Q: What surface of the target does this binder cover?

A: The target is a DUF4256 domain-containing protein from Bacilli. The binder, a nanobody, covers a patch made mostly of loops, with a little helix. The structures are models, so every effect on binding is a prediction, not a measurement.

Q: Here is the target: MDEQLTMFRDRFEATPDRHDGLSYDEVETRLTSSKRAALVWMEQTGGEPNVVKLEGRLVITDTVKESPIGRRSVCFDEAARLSRKKNAPVASIESLIETFDLHLLTPEQYQELQTQFSFDEKTSSWLATPDMIHQKGGALFGDRRYETTFVYHNGADSYYASRGFRVFLELD

And here is the starting binder: QLQLVESGGGLVQAGGSLRLSCTASGSIGFPGWFRQGPGKEREFVAVIDYDGSNIYYVDSVKGRFTISRDNAKNTLYLQMNSLKSEDTAVYYCAADPLTDRGYYYWGKGTRVTVSS

Predicted complex (target, then binder):
Amino acid sequence: MDEQLTMFRDRFEATPDRHDGLSYDEVETRLTSSKRAALVWMEQTGGEPNVVKLEGRLVITDTVKESPIGRRSVCFDEAARLSRKKNAPVASIESLIETFDLHLLTPEQYQELQTQFSFDEKTSSWLATPDMIHQKGGALFGDRRYETTFVYHNGADSYYASRGFRVFLELD
Amino acid sequence: QLQLVESGGGLVQAGGSLRLSCTASGSIGFPGWFRQGPGKEREFVAVIDYDGSNIYYVDSVKGRFTISRDNAKNTLYLQMNSLKSEDTAVYYCAADPLTDRGYYYWGKGTRVTVSS
Repeated sequence: MDEQLTMFRDRFEATPDRHDGLSYDEVETRLTSSKRAALVWMEQTGGEPNVVKLEGRLVITDTVKESPIGRRSVCFDEAARLSRKKNAPVASIESLIETFDLHLLTPEQYQELQTQFSFDEKTSSWLATPDMIHQKGGALFGDRRYETTFVYHNGADSYYASRGFRVFLELD
Repeated sequence: QLQLVESGGGLVQAGGSLRLSCTASGSIGFPGWFRQGPGKEREFVAVIDYDGSNIYYVDSVKGRFTISRDNAKNTLYLQMNSLKSEDTAVYYCAADPLTDRGYYYWGKGTRVTVSS
């Protein structure tokens, strides 16, 4: 527990330009017990979470260079995972985060974050998916190739060792 | 089509060690180890990033197992130390090549039995 929070604090202090002047003491006062548990999980699964500005507000999101290593090889949702007849993966996004107040990055948030630093250059990340697409069995993912950010689609029941997901945690 | 062949399984007493290997017919890309114990569902054991920079283990093996890779030989390893009876399982290598093409390949498995 304390080790993960120490790693987060050290990363926060090393990147002051990302925080819009917010101090770590202010971040700490906003971390409820449940948010602290979510943050520890983000750290344990290799997210390298940090405070960044998205959509005009500060959030905690995964900032690791490639899609978090402890969150790969997952179907988009649990129904899609259970629909597989063979070789179903051991988890879905839903099964991994359902006890946390964590949110997938939307395509718009993903694209905004990619303007701040480059990531997912060898891997890809599942993204929040509009109901119109999801109800038809699809899901969105993003990556970065050729110094360009892409948002594309797969079946929600697909999974890859090179695809994980990124989440954010509200600070307020 | 990528082929994966596990080896190194066998019978070992509790507290002992085994080293598993998985040799691939091409680049192993994003590989990992999984296992399936008697009467249990397949579970995740360990994964290593394409360049070896990051590693993730299931909690029950952390500190006892070490995953590694040799890209020149297209080989994935799992060093298993301080083995326990609950580690008894068929161990599977799985991999996704460096291309994000939608194929996740599995080996046939190698059996590990830990006796008390």

How are the variants compared?

A: Each step mutates the template, meaning the best design so far, and the mutations carry forward only if predicted binding improves. Numbering is sequential along each chain, not an antibody scheme.

Q: The first step puts tyrosine in place of Ile48 and leucine in place of Gly102, residues that graze target Ile69 and Tyr160 respectively. Is this predicted to be a worse binder than the template?

A: Yes, it is predicted to bind far worse. No reliable binding pose emerges. Added bulk may be the trouble, but neither mutation can be singled out.

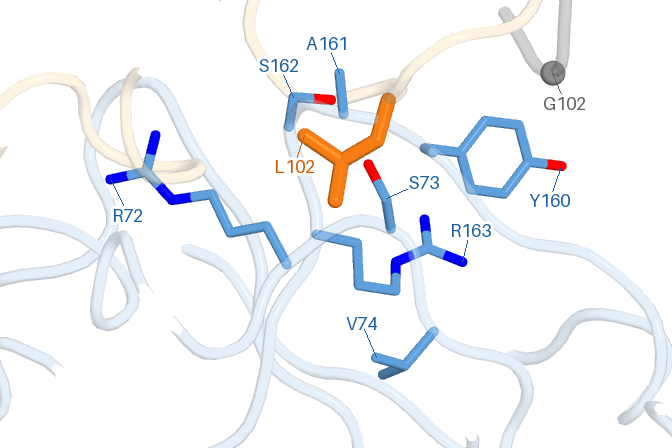
Leucine in place of Gly102, overlaid on the template's pose near target Arg72 and Tyr160, with the old residue gray, the new one orange and the target blue. Throughout, dashed lines are the polar contacts of just the one model drawn; only those that persist from model to model count as bonds in the text.

Q: Next come tyrosine in place of Asn54, which rests against target Ile69, and glutamate in place of Asp100, which lies near the like-charged target Asp143. Is this variant expected to be worse at binding?

A: Yes, much worse in the prediction, and its placement is uncertain. Glutamate keeps the negative charge and tyrosine may crowd Ile69, though their effects are not separated.

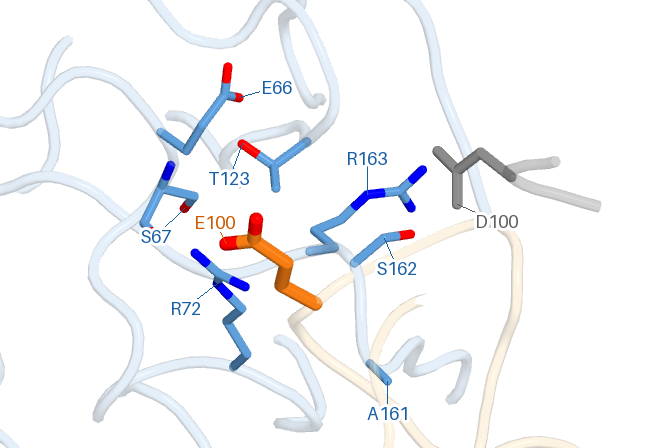
Glutamate in place of Asp100, overlaid on the template's pose near target Glu66, Arg72 and Arg163.

Q: Binder Asp49 forms a salt bridge with target Arg72 and, like Asn54, leans on target Ile69. What happens with arginine in place of Asp49 and phenylalanine in place of Asn54?

A: Predicted binding falls sharply, leaving no trustworthy pose. Reversing the charge plausibly turns attraction to Arg72 into repulsion, but phenylalanine may contribute too.

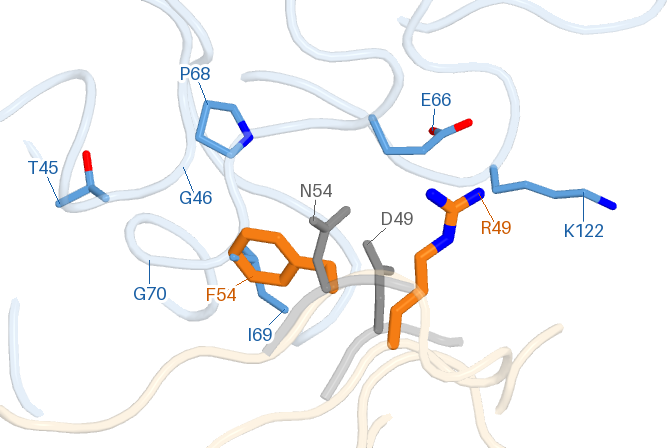
Arginine in place of Asp49 and phenylalanine in place of Asn54, overlaid on the template's pose near target Glu66 and Ile69.

Q: Binder Tyr104 hydrogen-bonds to target Ser73 and lies against Tyr159, Tyr160 and Ala161. Does phenylalanine in place of Tyr104 give better predicted affinity?

A: Yes, computed affinity is better, and this becomes the template. The ring keeps all three packing partners while the hydrogen bond disappears. Perhaps that bond does not repay the cost of taking the hydroxyl out of water.

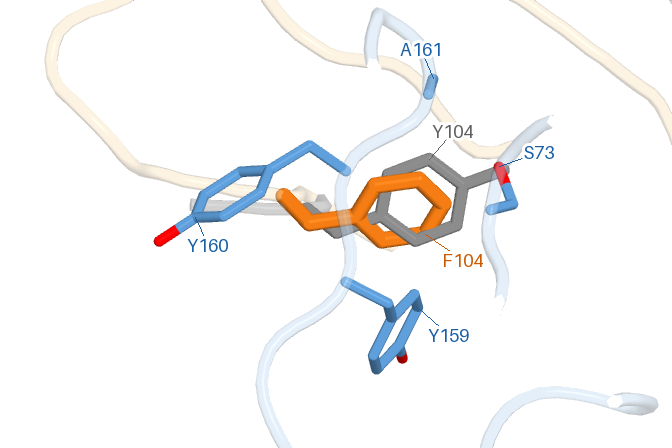
Phenylalanine in place of Tyr104, with target Ser73, Tyr159, Tyr160 and Ala161.

Q: Does isoleucine in place of Asn54, against target Ile69, make the modelled binder stick better?

A: No, it makes predicted binding far worse, with no dependable pose. Although Ile69 is hydrophobic, this binder position may need asparagine's polarity or its tolerance of unusual backbone shapes.

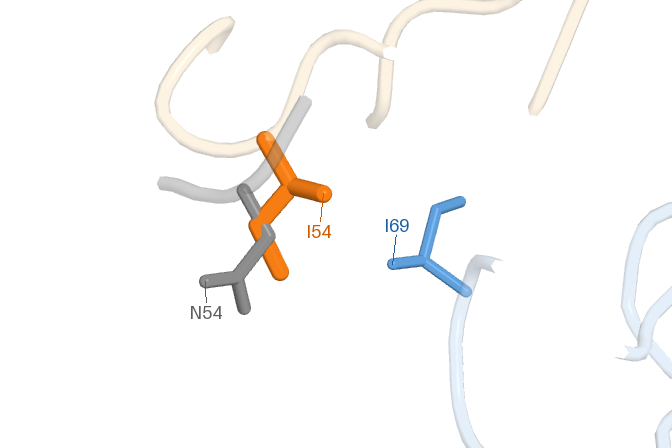
Isoleucine in place of Asn54, with target Ile69.

Q: Binder Asp96 touches target Ala161 and hydrogen-bonds to the backbone of Ala161 and Ser162 and to the Ser162 side chain. Binder Phe104 covers target Tyr159, Tyr160 and Ala161. Is predicted binding better or worse with glutamate in place of Asp96 and leucine in place of Phe104?

A: Better, by the prediction, so both enter the template. Glu96 keeps those contacts and also reaches target Tyr160. Leu104 retains only Tyr159, and binder Phe30 loses its contact with target Lys122. The longer acid may fit this loop more closely, but the gain belongs to the pair.

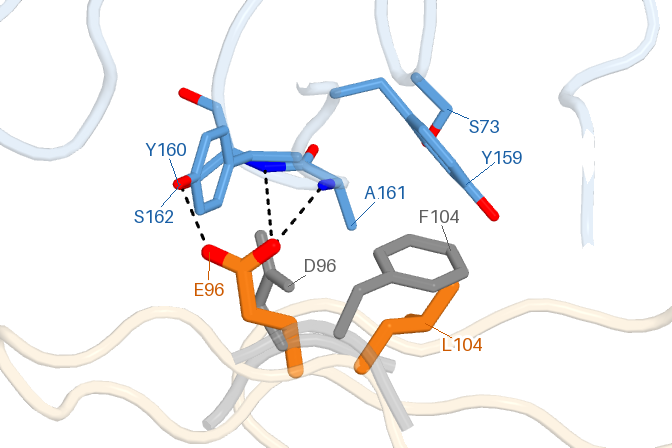
Glutamate in place of Asp96 and leucine in place of Phe104, with target Tyr159, Tyr160, Ala161 and Ser162.

Q: Now take tryptophan in place of Tyr50, which sits against target Lys122, and arginine in place of Gly102, at the edge of target Tyr160. Is the binder expected to be worse?

A: Yes, it is expected to bind far worse, and it finds no convincing position. Both mutations add bulk, so either might obstruct the fit.

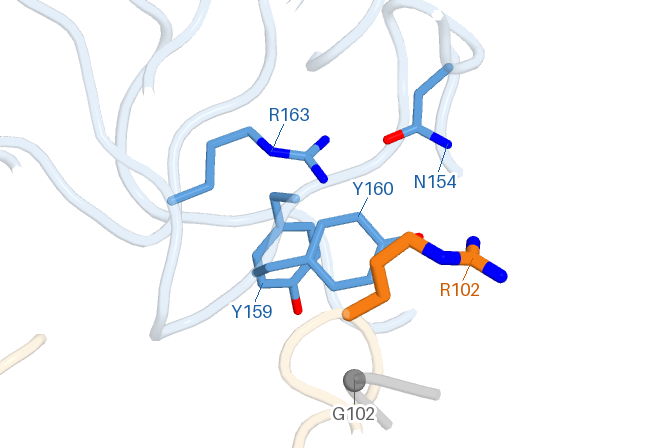
Arginine in place of Gly102, overlaid on the template's pose near target Tyr159, Tyr160 and Arg163.

Q: Binder Tyr56 spans target Thr45, Ile69 and Gly70, while binder Arg101 just brushes target Tyr160. With leucine in place of Tyr56 and tryptophan in place of Arg101, is the variant worse in the models?

A: Yes, modelled binding is much worse, without a credible pose. Leucine may cover less surface than the ring, although tryptophan could also interfere.

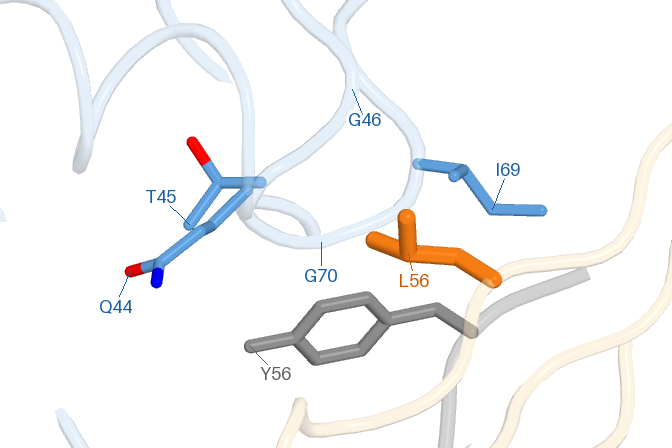
Leucine in place of Tyr56, with target Thr45, Ile69 and Gly70.

Q: Binder Phe30 nestles against target Thr123, Ala161 and Ser162. What happens with proline in place of Phe30, plus glutamate in place of Gly102 beside target Tyr160?

A: Computed binding drops steeply, and the arrangement is unresolved. Proline removes an aromatic ring, and both mutations restrict the backbone. Any of that could matter.

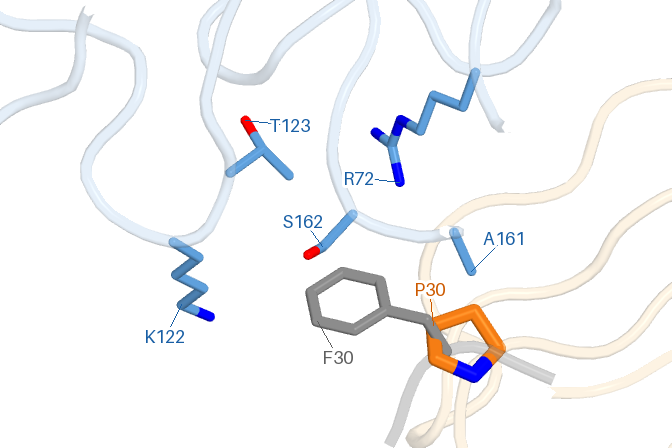
Proline in place of Phe30, with target Thr123, Ala161 and Ser162.

Q: Binder Glu96 contacts target Tyr160 and hydrogen-bonds to Ala161 and Ser162. Does alanine in place of Glu96 give better predicted affinity?

A: No, predicted affinity is far poorer, with no reliable pose. Alanine's methyl group cannot make those hydrogen bonds, which suggests that they help anchor the binder.

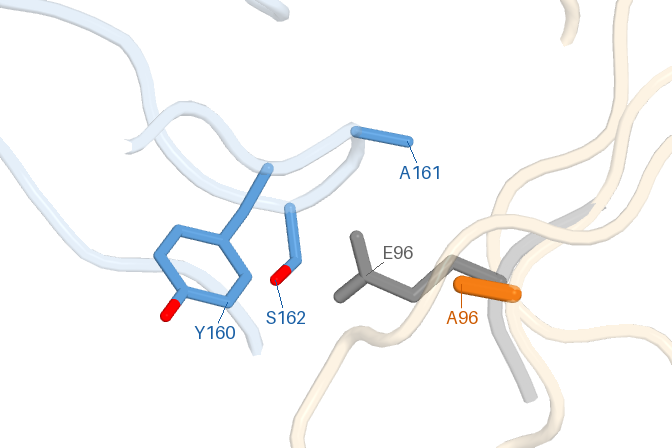
Alanine in place of Glu96, overlaid on the template's pose near target Tyr160, Ala161 and Ser162.

Q: Back at target Ile69, does phenylalanine in place of Asn54, on its own, improve modelled binding?

A: No, modelled binding is far worse, and the placement is doubtful. This mutation needs no help from Arg49 to do harm. As with isoleucine, a larger, less polar residue seems ill suited here.

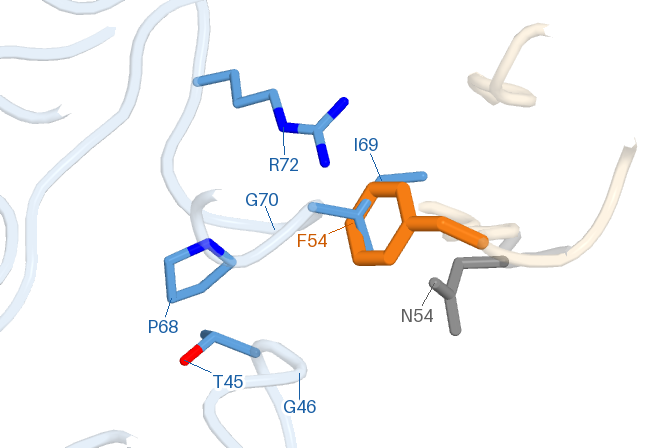
Phenylalanine in place of Asn54, overlaid on the template's pose near target Pro68, Ile69 and Gly70.

Q: Binder Ser53 has no consistent contact with the target. Is predicted binding better or worse with threonine in place of Ser53?

A: Neither, it is expected to be similar, so the template keeps serine. Threonine also makes no lasting contact, which probably explains why its extra methyl matters little.

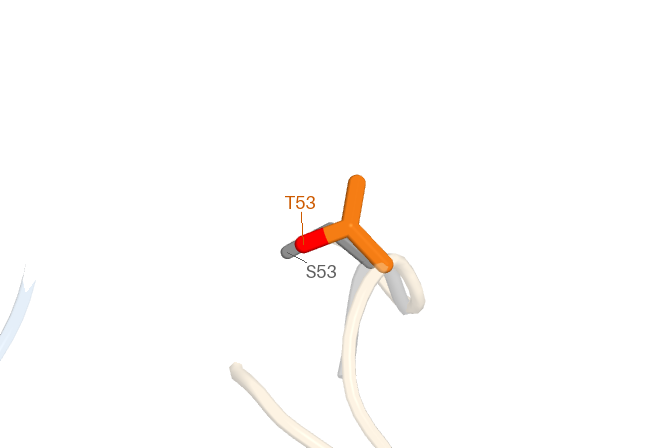
Threonine in place of Ser53, with no target residue near enough to draw.

Q: Consider glutamine in place of Tyr56, the ring over target Thr45, Ile69 and Gly70. Is that predicted to be a worse binder?

A: Yes, it is predicted to bind far worse, with no clear pose. This single mutation points to the tyrosine itself, whose broad face a flexible amide probably cannot replace.

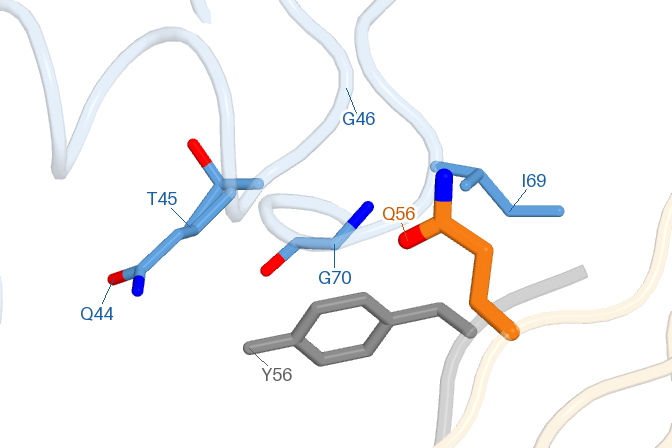
Glutamine in place of Tyr56, with target Thr45, Ile69 and Gly70.

Q: Binder Gly102 only skims target Tyr160. Is the variant with just isoleucine in place of Gly102 expected to be worse?

A: Yes, computed binding is much worse. Isoleucine does press against Tyr160, so the contacts do not explain the loss. The binder's loop may need glycine's small size or flexibility, consistent with the paired mutations at this position.

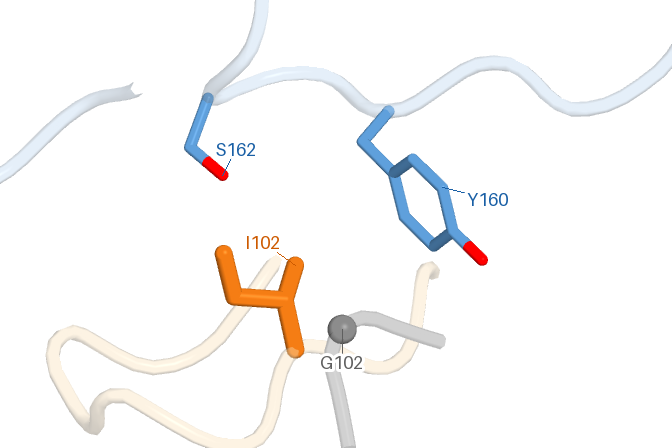
Isoleucine in place of Gly102, with target Tyr160 and Ser162.

Q: What happens with histidine in place of Phe30, the ring against target Thr123, Ala161 and Ser162?

A: Predicted binding decreases greatly, and no dependable pose remains. Histidine is aromatic too, but perhaps too small or too polar for this spot.

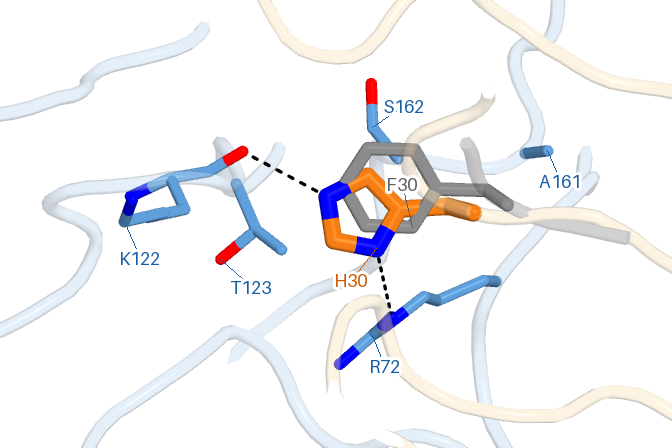
Histidine in place of Phe30, with target Thr123, Ala161 and Ser162.

Q: Which design ranks best overall?

A: The one with glutamate in place of Asp96 and leucine in place of the starting Tyr104. Its predicted binding is far better than the starting binder's, with moderate confidence in the modelled interface. Its sequence is: QLQLVESGGGLVQAGGSLRLSCTASGSIGFPGWFRQGPGKEREFVAVIDYDGSNIYYVDSVKGRFTISRDNAKNTLYLQMNSLKSEDTAVYYCAAEPLTDRGYLYWGKGTRVTVSS

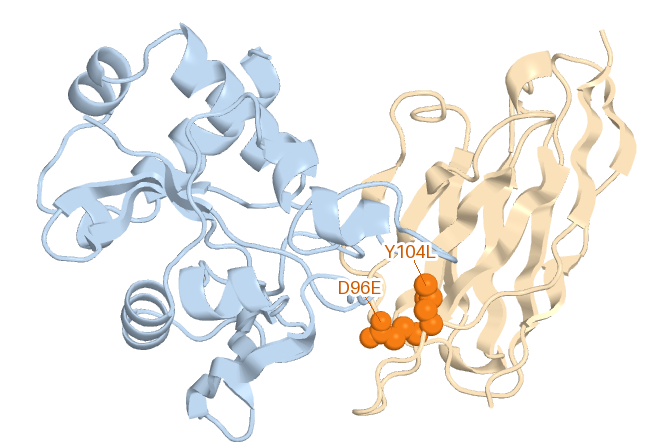
The whole final complex, with the target pale blue, the binder pale orange and the side chains that differ from the start as orange spheres.

Q: So what does this target want from a binder?

A: The predictions favor a grip on two main areas. At the target loop from Tyr159 to Ser162, they favor binder Glu96 as a hydrogen-bond acceptor, with the hydrophobic ring of Phe30 alongside. Binder position 104 does well with a nonpolar side chain: phenylalanine ranks above tyrosine, and leucine paired with Glu96 ranks higher still.

Around target Ile69, they favor the broad ring of binder Tyr56 and the small, polar Asn54. The best design also keeps Asp49 paired with target Arg72 and Tyr50 against target Lys122, though neither is mutated alone.

The predictions argue against bulky hydrophobic residues at binder position 54, replacing Gly102, trimming Glu96 to alanine, and trading the rings at 30 and 56 for smaller or more polar groups.